The binder covered a largely helical surface of a sensor histidine kinase from Staphylococcus, where hydrophobic side chains lay among polar and charged ones and were bordered by loops. The target sequence, which may represent a single domain, was: ILVTSSTSEKLTTPVIIEMTAPIKTRIRAITKIHDSYTFTFNTNQDFIFLNINAFHFEQILLIFFDNAIKYDTQRKKIDIATKYINNQVIIEITDHGMGIPQEDINYIFDRFYRVDKSRSRHQGGNGLGLSIAEKIVKLYQGHISVKSEVGKFTTFTISFNASQN

The starting design, a minibinder of 74 residues, had the sequence: MGELTEEEYRELYLSVLRKIKNEDFDADELRAEIEELLEFARERPGFAGALEAMELLYEAFELVVEERKREAAQ

All structures were predicted, and the binding outcomes were computed from them rather than measured. In the starting model, helix 1 of the binder ran along target Phe55, Gln59, Leu62 and Asp66, while helix 3 extended from target Thr12 and Asn53 past Ile132 to Phe112. Each mutant was built on, and compared with, the best design so far, termed the reference.

Checked in silico, Glu23Asp looked like a large upgrade. In the loop after binder helix 1, the glutamate had rested against target Arg121 and Asn126 and formed a salt bridge with the arginine. The shorter aspartate kept only the Asn126 contact, while binder Lys21 gained a salt bridge to target Asp66, which may have been the more useful charge pair. This mutant became the reference.

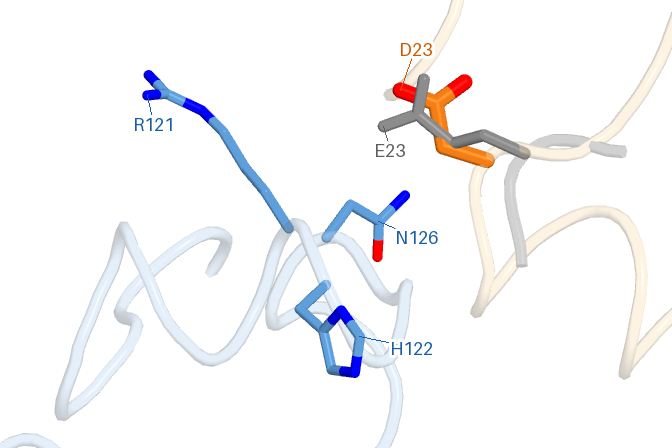
Glu23Asp beside target Arg121, His122 and Asn126, with the old side chain in gray, the new one in orange and target residues in blue. Here and below, any dashes link polar atoms that lie close in one sampled model; some don't hold up in repeat predictions, and the text doesn't count them.

Ala50Gly, set against the reference, left a large predicted advantage with the reference. The alanine in helix 3 had lain against target Phe55, and without it the binder could not be placed reliably. Glycine offered no side chain to the aromatic ring, which probably removed a small but important piece of hydrophobic packing.

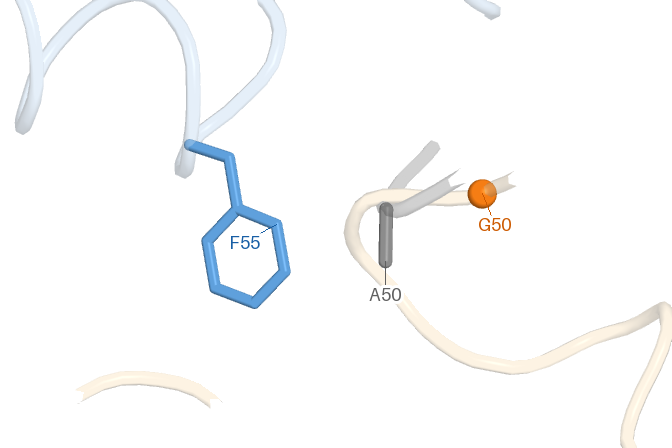
Ala50Gly beside target Phe55.

Introduced into helix 1, Ile20Leu was a major setback for predicted binding. Both residues made a backbone hydrogen bond to target Asn126, so the contacts did not explain the loss. Because the two side chains are isomers, the position may have been sensitive to shape.

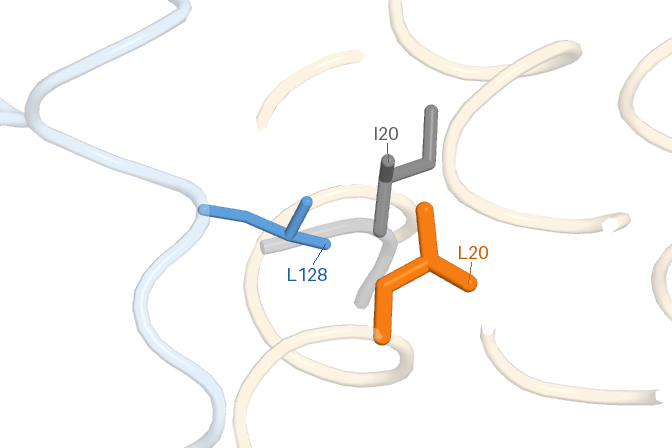
Ile20Leu beside target Leu128.

In silico, Arg18Leu with Leu63Phe appeared to be a downgrade. Leucine in helix 1 still met target Leu62 and Asp66 but could not replace the arginine's salt bridge to the latter, and phenylalanine in helix 3 exchanged target Arg111 for Phe112 and Leu128. Binder Lys21 and Asp23 also lost their contacts with target Asn126. Although new hydrogen bonds formed to target Asn67 and Lys70, binder Lys21 came close to the like charge of Lys70. The cost could not be assigned to either mutation alone.

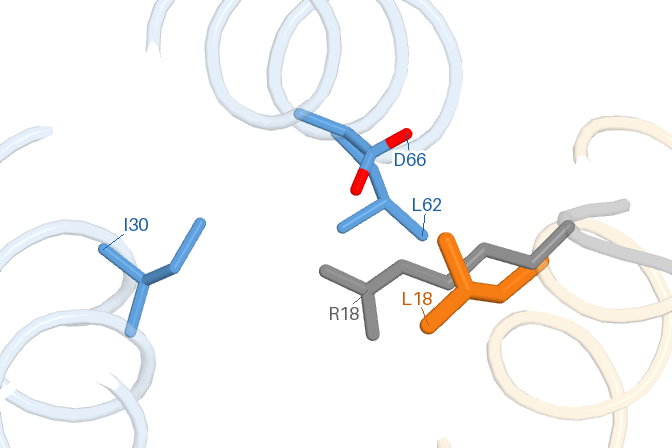
Arg18Leu with target Ile30, Leu62 and Asp66.

Between the double mutant Ile20Ser/Asn22Gln and the reference, the prediction strongly favored the reference. At the end of helix 1, Ile20 had bonded through its backbone to target Asn126, and Asn22 had only grazed target Gly125. The mutant gave no dependable binding arrangement. Loss of the hydrophobic isoleucine was a plausible cause, although the two changes were not separated.

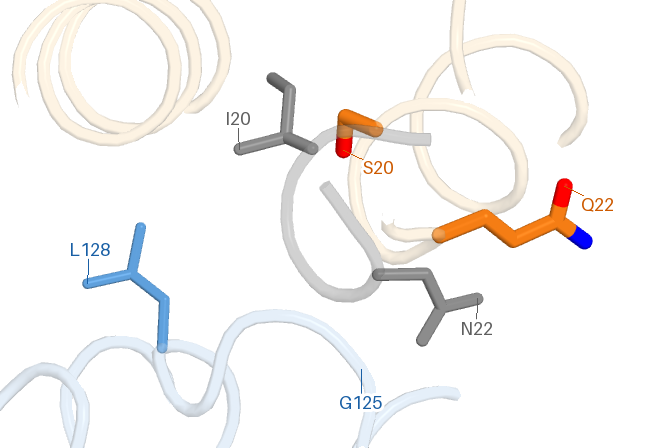
Ile20Ser and Asn22Gln with target Gly125 and Leu128.

Placed in the binder on its own, Asn22Leu was a setback for computed binding. The asparagine had brushed target Gly125, and the leucine made similarly faint contact with Gly124 and Gly125. This glycine-rich loop presumably offered little burial to a hydrophobic side chain, and a hydrogen bond gained between binder Glu52 and target Asn53 did not compensate.

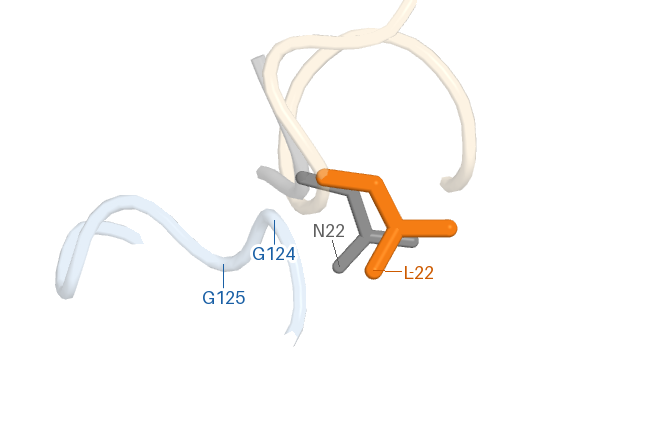
Asn22Leu beside target Gly124 and Gly125.

When modelled, Leu56Arg looked like a severe downgrade. The leucine, midway along helix 3, had nestled against target Lys135 and Ile136, whereas the mutant had no convincing position on the target. Arginine would have brought a positive charge next to a lysine and a nonpolar side chain, a likely mismatch with both.

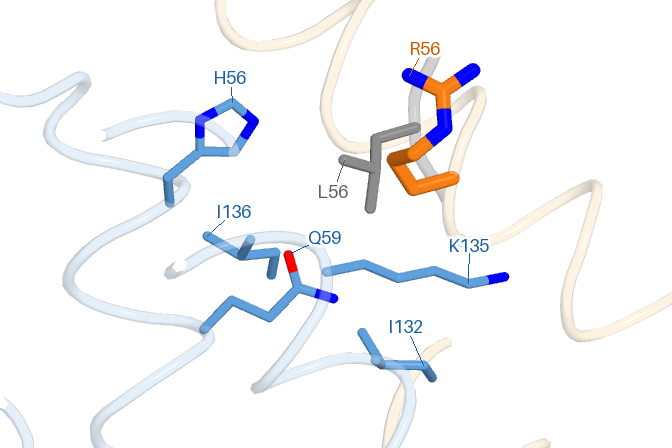
Leu56Arg with target Ile132, Lys135, Ile136 and neighboring residues.

The comparison of Ala48Tyr plus Ala60Val with the reference gave the reference a wide predicted lead. In helix 3, Ala48 had scarcely reached target Thr13, while Ala60 had sat directly against target Ile132. With both enlarged, the placement of the binder became uncertain. Crowding at Ile132 was one possible reason, but the tyrosine could also have been responsible.

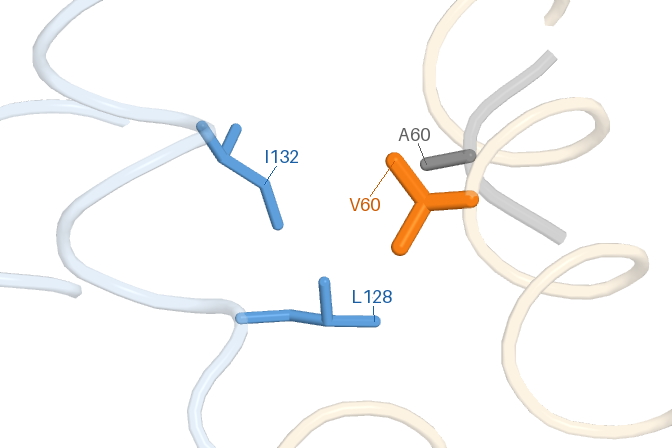
Ala60Val beside target Leu128 and Ile132.

Introduced into helix 3, Glu52Ile was a large setback for expected binding. The glutamate had lain along target Thr12 and Thr13 and hydrogen-bonded to both the backbone and side chain of Thr13. No reliable complex emerged with isoleucine. The lost bonds need not have been the cause, since a stiff, β-branched side chain may simply have fitted poorly against this loop.

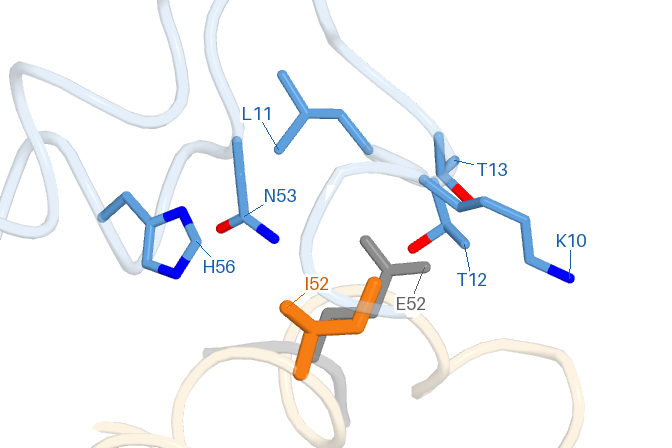
Glu52Ile with target Leu11, Thr12, Thr13, Asn53 and neighboring residues.

Checked computationally, Arg10Met with Ile20Val looked like a downgrade. Both helix 1 positions kept their contacts, the methionine with target Phe55 and Glu58 and the valine backbone with target Asn126, but binder Asp23 no longer rested on Asn126. Removing a positive charge near Glu58 or trimming the isoleucine could each have contributed.

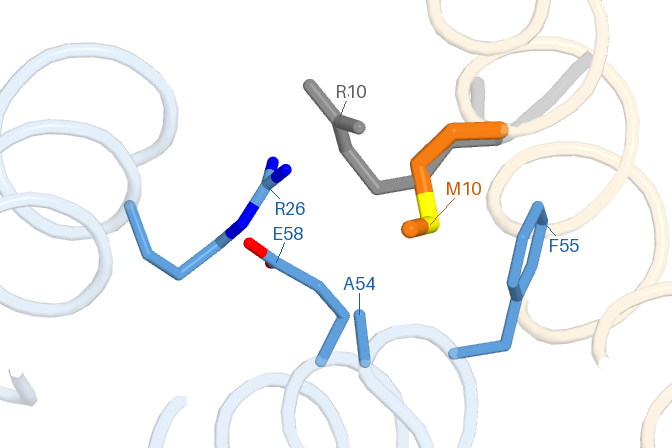
Arg10Met with target Arg26, Ala54, Phe55 and Glu58.

Ala48Lys with Val64Ala, weighed against the reference, put the predicted advantage with the mutant. Early in helix 3, the lysine reached target Leu11, where alanine had merely skimmed Thr13. Further along, Ala64 remained as marginal to target Phe112, Asn126 and Leu128 as the valine had been, and binder Leu56 lost contact with target Ile136. The longer reach of lysine may have helped, but neither mutation was tested alone. Both were carried forward in the new reference.

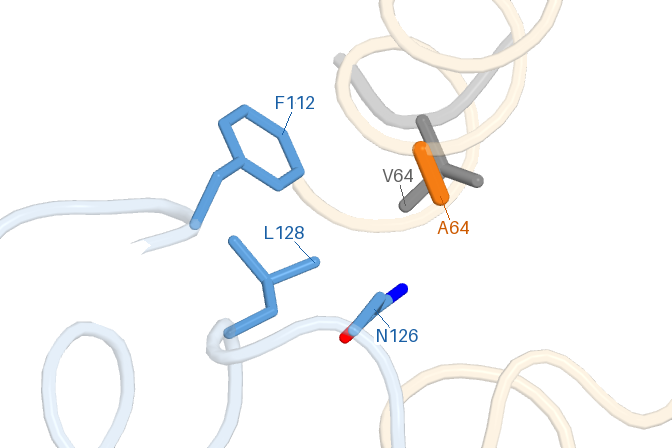
Val64Ala with target Phe112, Asn126 and Leu128.

Added to this binder, Ala53Thr was a major setback for modelled binding. The alanine in helix 3 had fitted against target Phe55, and threonine touched His56 as well. The extra contact probably reflected crowding, with a branched, polar group pushed into a space suited to a methyl group.

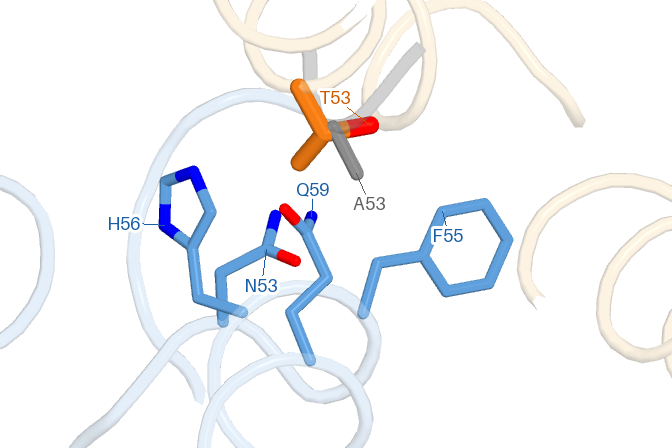
Ala53Thr with target Asn53, Phe55, His56 and Gln59.

Examined in silico, Gly49Ser appeared to be a steep downgrade. The backbone hydrogen bond from this helix 3 position to target Asn53 persisted, and binder Glu52 gained one to the backbone of target Thr12. These contacts did not account for the result, though so close an approach of the backbone may have left little room for a side chain.

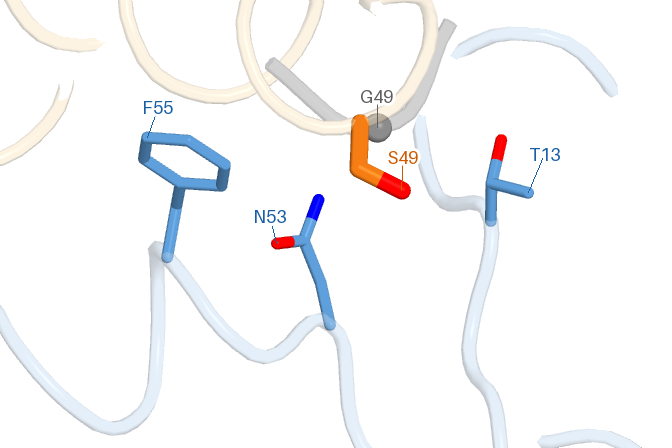
Gly49Ser with target Thr13, Asn53 and Phe55.

Tyr13Asn versus the reference gave a large predicted advantage to the mutant. The tyrosine in helix 1 had leaned on target Phe55 and Gln59 and hydrogen-bonded to Gln59, and asparagine retained only the hydrogen bond. However, the backbone of binder Ala53 now also bonded to Gln59, and binder Leu56 regained target Ile136. Removing the bulky ring may have let helix 3 settle more closely while preserving the polar link. The mutant was adopted as the reference.

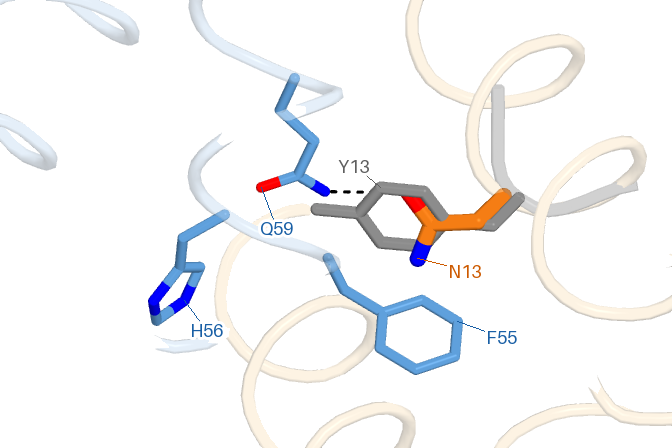
Tyr13Asn with target Phe55, His56 and Gln59.

Introduced together into helix 1, Glu6Lys and Lys21Met were neutral for predicted binding. Lys6 largely withdrew from target Phe55. Met21 gave up the salt bridge to target Asp66 but kept the packing against Ile63 and Gly129 and the backbone hydrogen bond with Asn126. Elsewhere, binder Glu71 paired with target Arg114, and binder Arg10 approached the like charge of target Arg26. Gains and losses may have cancelled, and the pair was not retained.

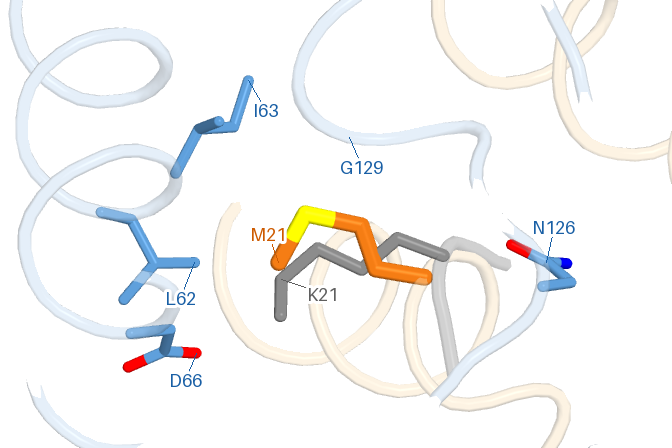
Lys21Met with target Leu62, Ile63, Asp66, Asn126 and Gly129.

Checked in silico, Ala64Met seemed to make no real difference. Methionine extended from helix 3 onto target Phe112 and Leu128, which alanine had hardly reached. The added hydrophobic contact may have been offset by the cost of ordering a flexible side chain, and the reference kept its alanine.

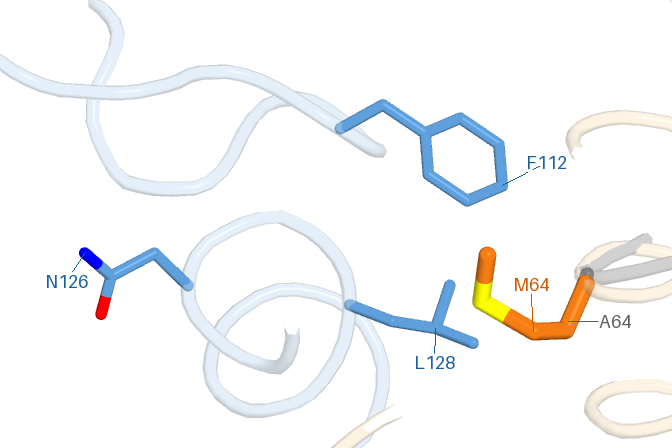
Ala64Met with target Phe112, Asn126 and Leu128.

Glu52Met against the reference was a tie in computed binding. The glutamate's packing on target Thr12 and Thr13 and its hydrogen bonds to Thr13 and Asn53 gave way to methionine contact with target Leu11, while binder Lys48 took up Thr13. The polar bonds therefore appeared replaceable. Unbranched methionine perhaps adapted where isoleucine had not, although the isoleucine mutant had been built on an earlier reference lacking Lys48. Glu52 was kept.

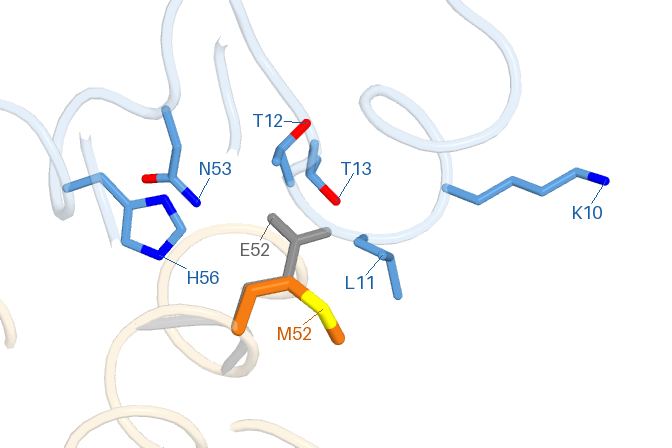
Glu52Met with target Leu11, Thr12, Thr13, Asn53 and neighboring residues.

Placed in helix 3, Leu57His was a setback for predicted binding. Leucine had made only glancing contact with target Gln59, whereas histidine pressed against it and formed a hydrogen bond. The backbone bond from binder Ala53 to Gln59 disappeared, suggesting that histidine had displaced a better partner. Binder Arg10 also neared the like charge of target Arg26, and binder Arg18 gained a hydrogen bond to target His34.

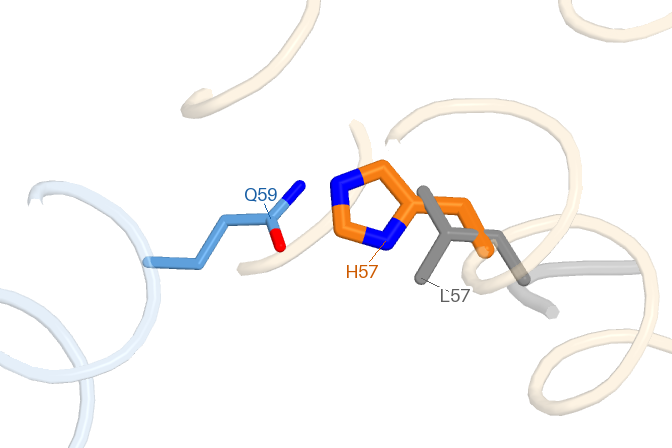
Leu57His beside target Gln59.

When modelled, Ala50Pro looked like an even exchange. Proline lay against target Phe55 as alanine had, supplying the nonpolar contact that glycine lacked. Its ring was probably tolerated because the position lay near the beginning of helix 3, where proline is least disruptive. The reference was unchanged.

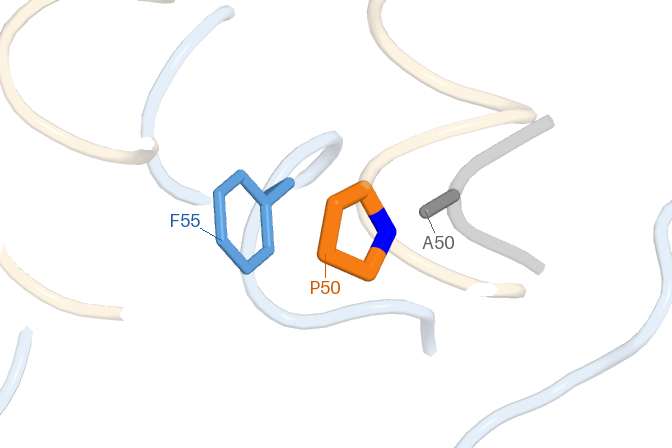
Ala50Pro beside target Phe55.

The best design overall carried Tyr13Asn, Glu23Asp, Ala48Lys and Val64Ala. It had a confidently modelled interface and was predicted to bind far better than the starting design. Its sequence was: MGELTEEEYRELNLSVLRKIKNDDFDADELRAEIEELLEFARERPGFKGALEAMELLYEAFELAVEERKREAAQ

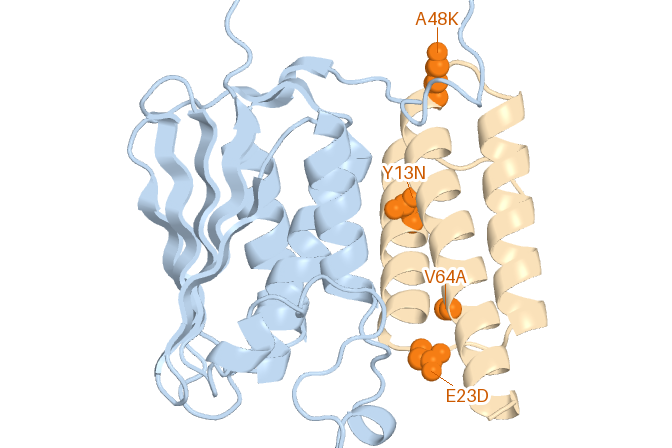
The final complex, with the target in pale blue, the binder in pale orange and side chains that differ from the starting design as orange spheres.

Taken together, the predictions favored a binder whose helix 3 presented small residues to target Asn53 and Phe55: glycine at binder position 49, alanine or proline at 50, and alanine at 53. Nonpolar packing continued through binder Leu56 and Ala60 on target Ile136 and Ile132, and through binder Leu14 and Leu17, which were never varied, around target Leu62. Target Gln59 was best served by a compact hydrogen-bonding residue at binder position 13 together with the backbone of Ala53. Near target Asn126, the preferred binder residues were Ile20, Asn22 and the short, acidic Asp23, with Arg18 and Lys21 pairing with target Asp66, although the lysine's charge appeared dispensable in one double mutant.

The predictions disfavored serine at binder position 49, threonine at 53, loss of the side chain at 50, isoleucine at 52, arginine at 56, histidine at 57 and every mutant that replaced Ile20. Methionine was tolerated at positions 52 and 64 without benefit. Additional contacts were thus a poor guide to predicted binding, and this surface appeared to favor side chains that let both helices lie close while preserving their backbone hydrogen bonds to the target.